Side-chain swaps in a minibinder against a receiver domain protein

The target is the cyclic-phosphate processing Receiver domain-containing protein from Gammaproteobacteria: MQVYLDDERATPEGWVRVYWPDEAIALLQTGEVTRISLDHDLGDDARGTGYDVIVWIEEAVIARGFRPPQIAVHSANPAARLRMQAGIEAIARAWADRANRAG

The starting design is a 77-residue minibinder: MERVLEFARRLQAAESRKEKERLQYEYMEEHGKSAKEAAESFERLYEELIRRGASAEVRNLVAYLVAPFESLAKALQ

Backbone model:
């Protein structure tokens, strides 16, 4: 399953659209999400941003060895892209660290 | 089961957040359920599909019903 988190842009062919971070997180918890592409600004900061999904994934990797999907960012907000990209790199490091401890 | 999968496909086909929410409220009124009750009933169906070894395609459509009703239930609390 390929998940697209966005409130405005057209959904790419073959992707599943969600509108809020908690919807994306619920699908991630199935273990069936192989790729996720995230916008940051979703139109209501009280319901969260795409960054909240990255934070959840990192915690899930660290706390219980959740296998992360491939993560892309499609936000036009430059500061958000930098923050989200740093988070993606932290997820990759956390996942690699678990592989080193598996021995 | 076919009516549930048909509803999931309609929800996936919604072209805006407003249309998706409209379909959710239509379901809730037709069945006399809160967002939480809808989420719980679809979650039970999802867990049963796992136990029966249903295909990923069928499981994922039902998971797609659970997610937006759980989200809506949180938003309404």
């Amino acid at each position: 399953m390929q998940v697209y988190l966005d409130d405005e842009r057209a959904t790419p062919e073959g992707w599943v659209r969600v509108y809020w971070p908690d919807e994306a997180i619920a699908l991630l918890q199935t273990g069936e999400v192989t790729r996720i592409s995230l916008d940051h600004d979703l139109g209501d900061d009280a319901r969260g941003t795409g960054y909240d999904v990255i934070v959840w994934i990192e915690e899930a990797v660290i706390a219980r060895g959740f296998r992360p999907p491939q993560i892309a960012v499609h936000s036009a907000n430059p500061a958000a892209r930098l923050r989200m990209q740093a988070g993606i790199e932290a997820i990759a490091r956390a996942w690699a660290d678990r592989a080193n401890r598996a021995g | 089961m076919e009516r549930v999968l048909e509803f999931a496909r309609r929800l996936q086909a919604a072209e805006s957040r407003k249309e998706k929410e409209r379909l959710q409220y239509e379901y809730m009124e037709e069945h006399g359920k809160s967002a939480k009750e809808a989420a719980e009933s679809f979650e039970r169906l999802y867990e049963e599909l796992i136990r029966r070894g249903a295909s990923a395609e069928v499981r994922n459509l039902v998971a797609y019903l659970v997610a937006p009703f759980e989200s809506l239930a949180k938003a309404l609390q």

The site combines acidic target residues (D22, E23, E32), aromatic loop residues (Y19, W20), nonpolar side chains (M1, V16, L27) and the basic R47. Binder helix 2 meets the aromatic pair, while helix 4 reaches from the target's M1 and E32 to its D22 and R47.

Both the structures and the effect of each swap come from a predictive model, not from measurement. Each mutant is made from the baseline, the best design so far, and compared with it.

1. E70Q is computed to be favorable and becomes the baseline. In helix 4, glutamate and glutamine alike only graze target A26, so the contacts do not explain the gain. Removing a negative charge near an acidic surface may help.

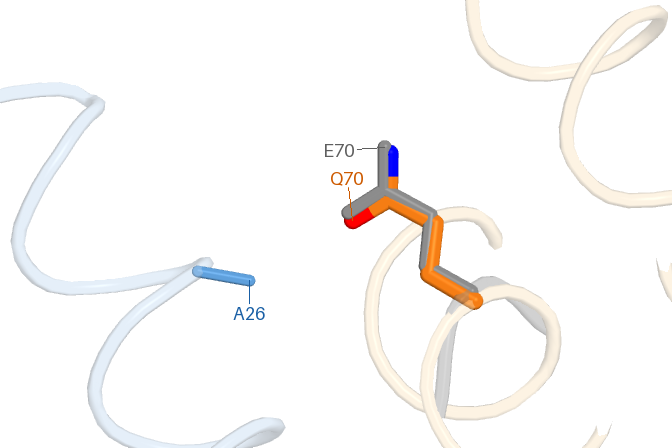
E70Q beside target A26, with the old side chain in gray, the new one in orange and target residues in blue. The close-ups each come from a single predicted structure, whose polar contacts are dashed; the discussion ignores those that don't recur across predictions.

2. S16F+P68Y ranks lower. Binder loop position 16 loses its light touch on target Y19, while position 68 in helix 4 still skims target E23. Binder Q12 and E15 gain contacts, but hydrogen bonds to the backbone of target L42 and R17 vanish, as does binder K20's salt bridge. The bulky rings may shift the binder, though neither can be blamed alone.

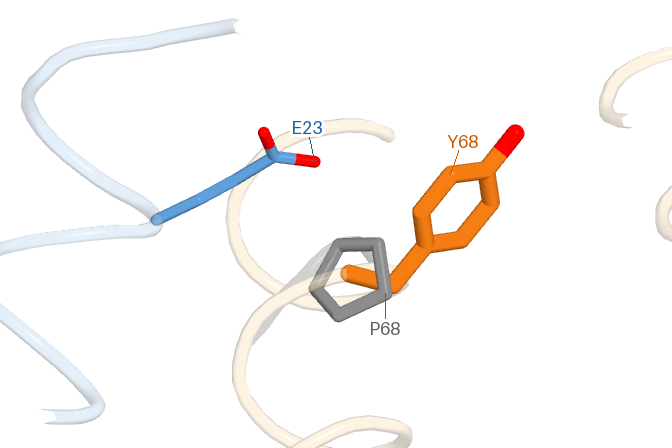
P68Y beside target E23.

3. S71T is strongly disfavored by the calculation. The helix 4 serine hydrogen-bonds to target D22 and R47 and rests against target E23; with threonine, the model cannot place the binder reliably. Threonine keeps the hydroxyl, so its extra methyl may not fit this polar spot.

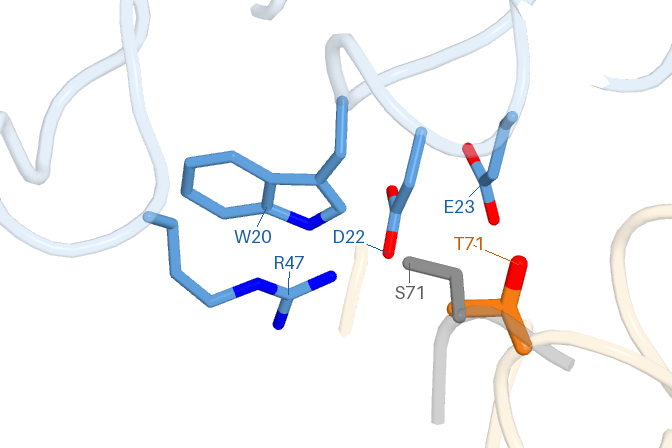
S71T with target W20, D22, E23 and R47.

4. Y46L+N60H is predicted to destabilize the complex greatly. Position 46 in helix 3 loses a faint contact with target T30. In helix 4, histidine keeps asparagine's packing against target M1 and E32 and adds a hydrogen bond to the latter. These contacts do not account for the drop, but they show that an extra hydrogen bond guarantees nothing.

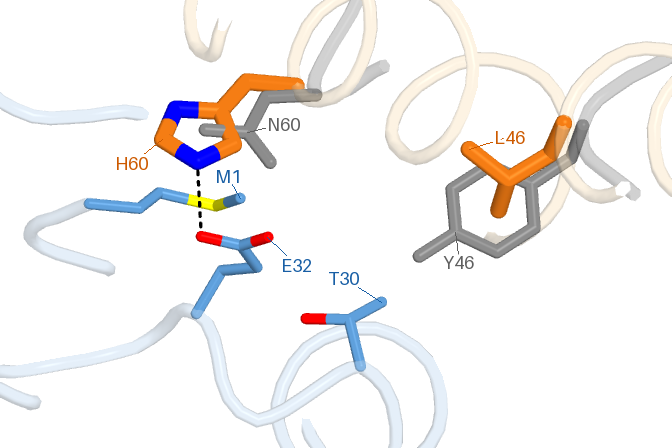
Y46L+N60H with target M1, T30 and E32.

5. E21F is much less likely to bind, by the model. The helix 2 glutamate forms a salt bridge with target R47, whereas phenylalanine finds no lasting partner. Losing that charge pair is the likely cost, despite a new one between binder R17 and target D7.

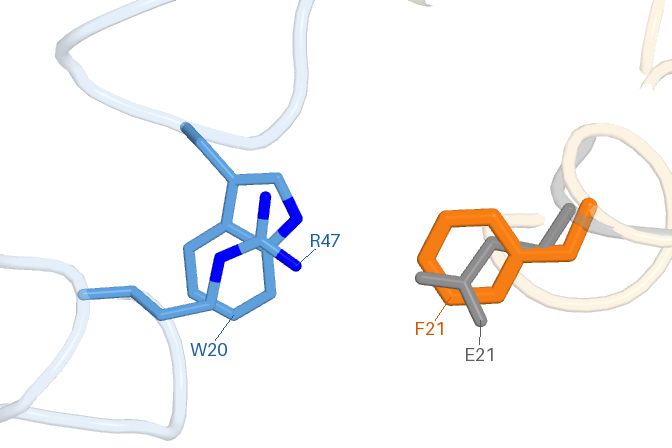
E21F with target W20 and R47.

6. R17N+S71T ranks far lower. In helix 2, asparagine still lies against target Y19 and W20, but trades hydrogen bonds with target Y19 and L42 for one with W20. Threonine barely reaches target D22 and R47, and binder A67 leaves target L27. S71T is already damaging alone, so the share due to R17N is unclear.

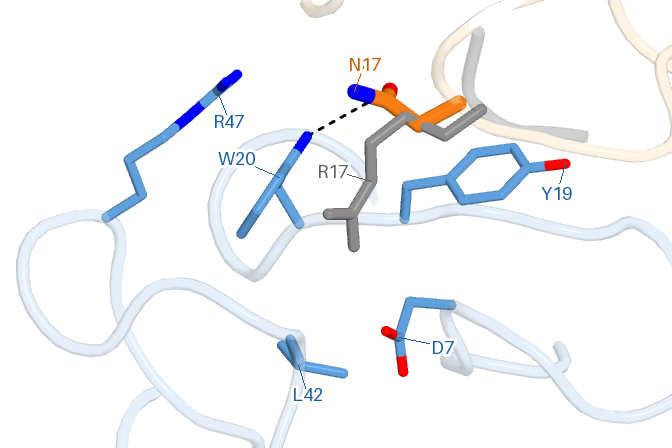
R17N with target D7, Y19, W20, L42 and R47.

7. The calculation disfavors R17M. Methionine preserves the packing against target Y19 and W20 and the backbone hydrogen bond to Y19, but cannot donate arginine's hydrogen bond to the backbone of target L42. This suggests that arginine's polar tip matters as well as its long stem.

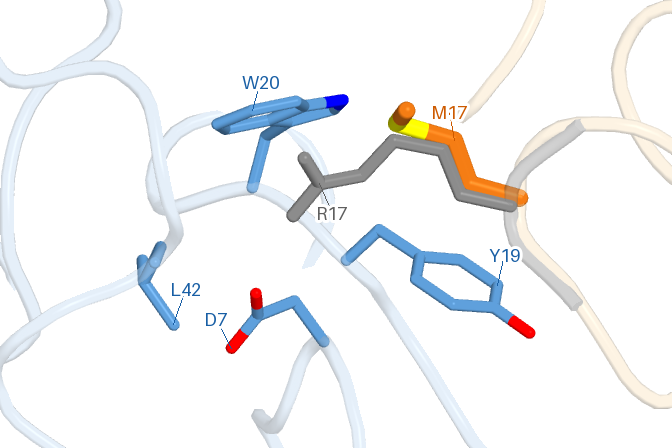
R17M with target D7, Y19, W20 and L42.

8. R17Y+N60M is computed to be unfavorable. Tyrosine stays against the target's aromatic pair and hydrogen-bonds to target R47, but the bonds to target Y19 and L42 are gone. Methionine keeps target M1 and E32 and adds target T30. The missing L42 bond fits the R17M result, although either swap could contribute.

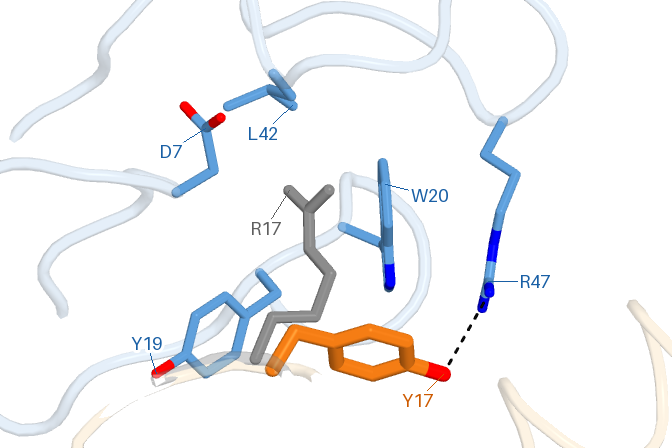
R17Y with target D7, Y19, W20, L42 and R47.

9. K20R is predicted to stabilize the complex greatly, and joins E70Q in the baseline. Both side chains reach from helix 2 to lie against target Y19 and form a salt bridge with target E23. The unchanged partners leave the gain unexplained, though arginine's flat guanidinium group may cover the ring and engage the carboxylate better.

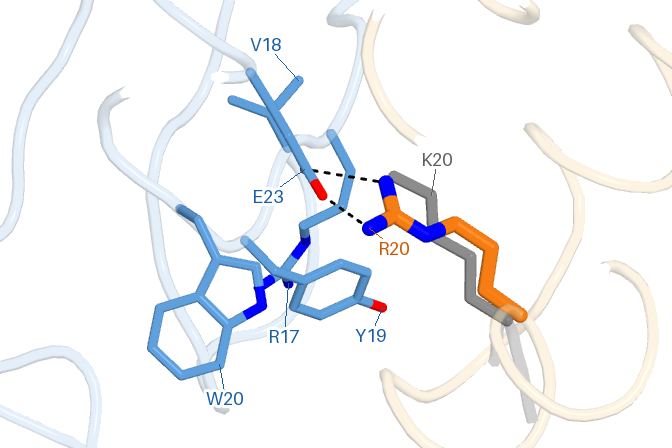
K20R with target R17, V18, Y19, W20 and E23.

10. With A67W, the design is far less likely to bind, by the model. The helix 4 alanine sits against target E23 and L27, and the mutant has no dependable docked structure. A space suited to a methyl probably cannot hold an indole.

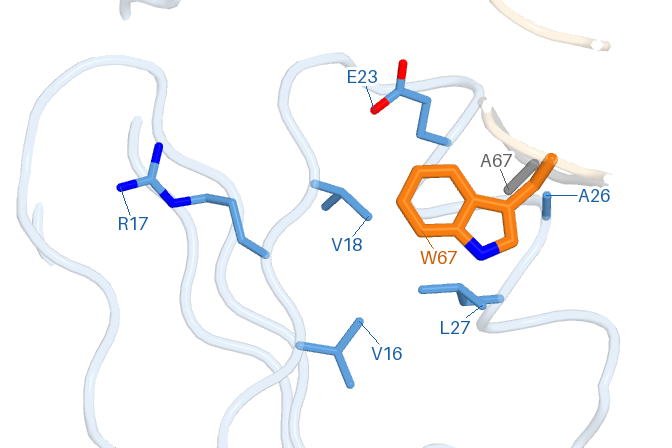
A67W with target V16, R17, V18, E23, A26 and L27.

11. R17F+A63L is computed to be highly unfavorable. Phenylalanine keeps the aromatic packing but loses the hydrogen bonds to target Y19 and L42. In helix 4, where alanine only brushes target L27 and T30, leucine presses on both and on target M1 and E32. Target E32 also loses binder N60 and gains a hydrogen bond from binder Y46. Lost bonds, crowding or both may outweigh the added packing.

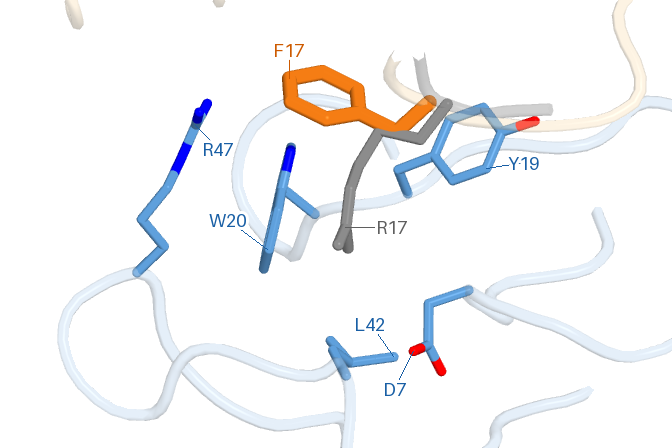
R17F with target D7, Y19, W20, L42 and R47.

12. E43R+R59K ranks about level with the baseline and is not kept. Position 43 in helix 3 has no consistent target contact either way. Lysine in helix 4 loses arginine's salt bridge to target E32, suggesting that this bridge is dispensable, unless E43R compensates.

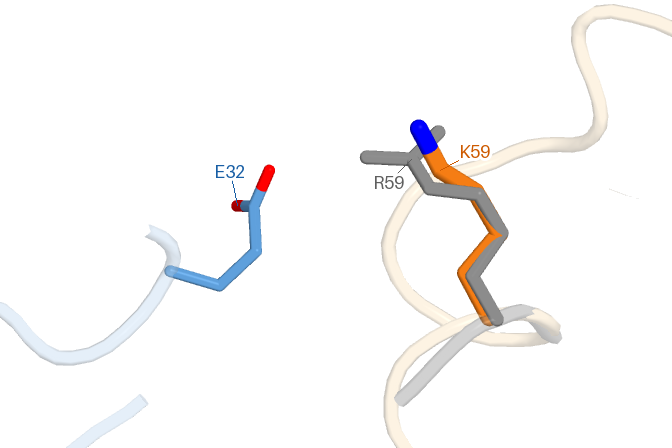
R59K beside target E32.

13. The calculation strongly disfavors R59Q+N60I. Glutamine also gives up the bridge to target E32, isoleucine keeps the packing against target M1 and E32, and binder S71 gains a hydrogen bond to target E23. Since the previous mutant tolerates losing the bridge, suspicion falls on the lost positive charge or on a branched, nonpolar residue beside a carboxylate.

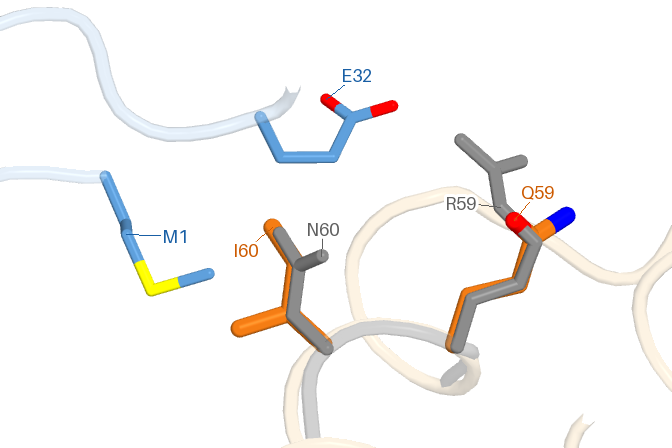
R59Q+N60I with target M1 and E32.

14. P68A+K74R ranks higher, and both helix 4 swaps enter the baseline. Where lysine hardly meets target D22, arginine packs against it and forms a salt bridge. Alanine, like proline, just grazes target E23. Binder S71 gains a backbone hydrogen bond to target R47, while binder Y64 loses its bond to the backbone of target R17. The new bridge, a more regular helix without proline, or both could be responsible.

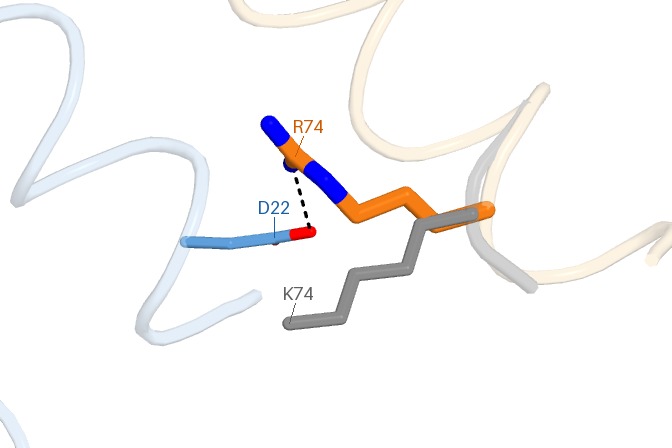
K74R beside target D22.

15. A68V is computed to be roughly neutral, so alanine stays. Valine packs more fully against target E23, but binder A67 loses its contact with that residue. One contact may simply replace the other.

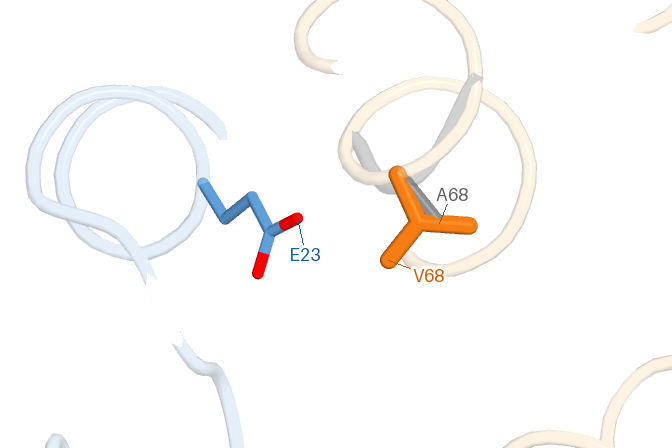
A68V beside target E23.

16. A75F leaves the predicted stability essentially unchanged and is not carried forward. Near the end of helix 4, either side chain rests on target R47, while the mutant loses binder S71's backbone hydrogen bond to it. There seems to be room for a ring, but no net reward.

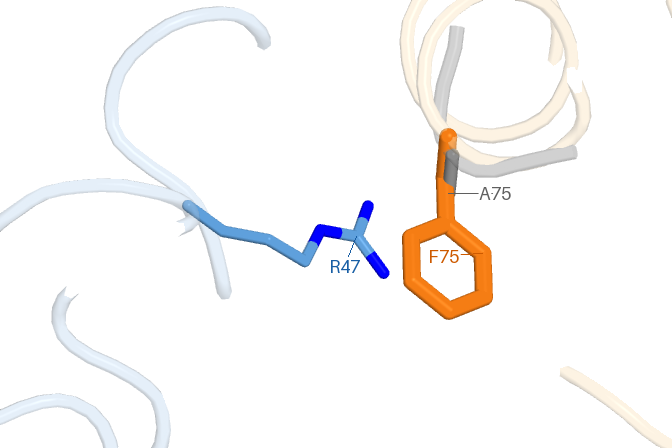
A75F beside target R47.

17. Y64R+A68L is predicted to destabilize the complex. In helix 4, arginine keeps tyrosine's contact with target V16 and adds target L27, while leucine packs against target E23. However, binder A67 loses target E23, and backbone hydrogen bonds from binder S16 and S71 to target Y19 and R47 disappear. Together the swaps may unseat their neighbors.

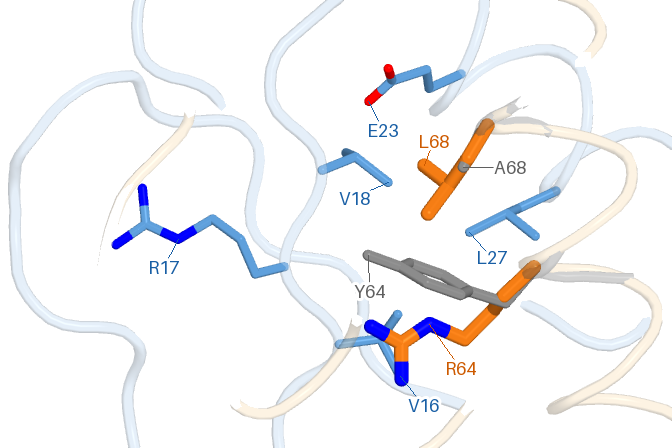
Y64R+A68L with target V16, R17, V18, E23 and L27.

The best design overall carries K20R+P68A+E70Q+K74R and ranks far higher than the start: MERVLEFARRLQAAESRKERERLQYEYMEEHGKSAKEAAESFERLYEELIRRGASAEVRNLVAYLVAAFQSLARALQ

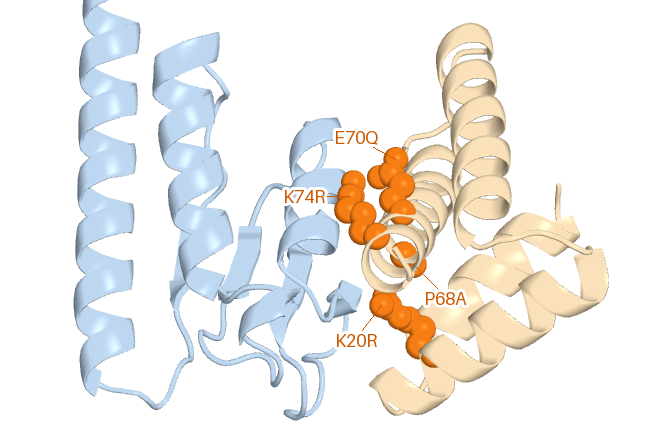
The final complex, with the target in pale blue, the binder in pale orange and side chains that differ from the start as orange spheres.

The predictions favor a binder that meets this target's acidic helix and aromatic loop with arginines. Binder R20 engages target Y19 and E23 together, and binder R17 lies along target Y19 and W20 while bonding to the backbone of target L42. Binder R74 pairs with target D22, though its benefit is seen only alongside P68A. Charge preference is local: glutamine outranks glutamate at binder position 70, yet glutamate at position 21 appears well matched to target R47.

At the center of the interface, the model prefers small binder residues: A67 against target E23 and L27, and S71 bonding to target D22 and R47. Binder N60 and Y64 supply further packing and are sensible to keep, although they are changed only in double mutants. Valine at binder position 68, phenylalanine at 75 and, with E43R, lysine at 59 are tolerated without gain. The predictions argue against enlarging binder positions 67 or 71, replacing binder R17 or E21 with nonpolar side chains, and adding packing at the expense of the existing hydrogen-bond network.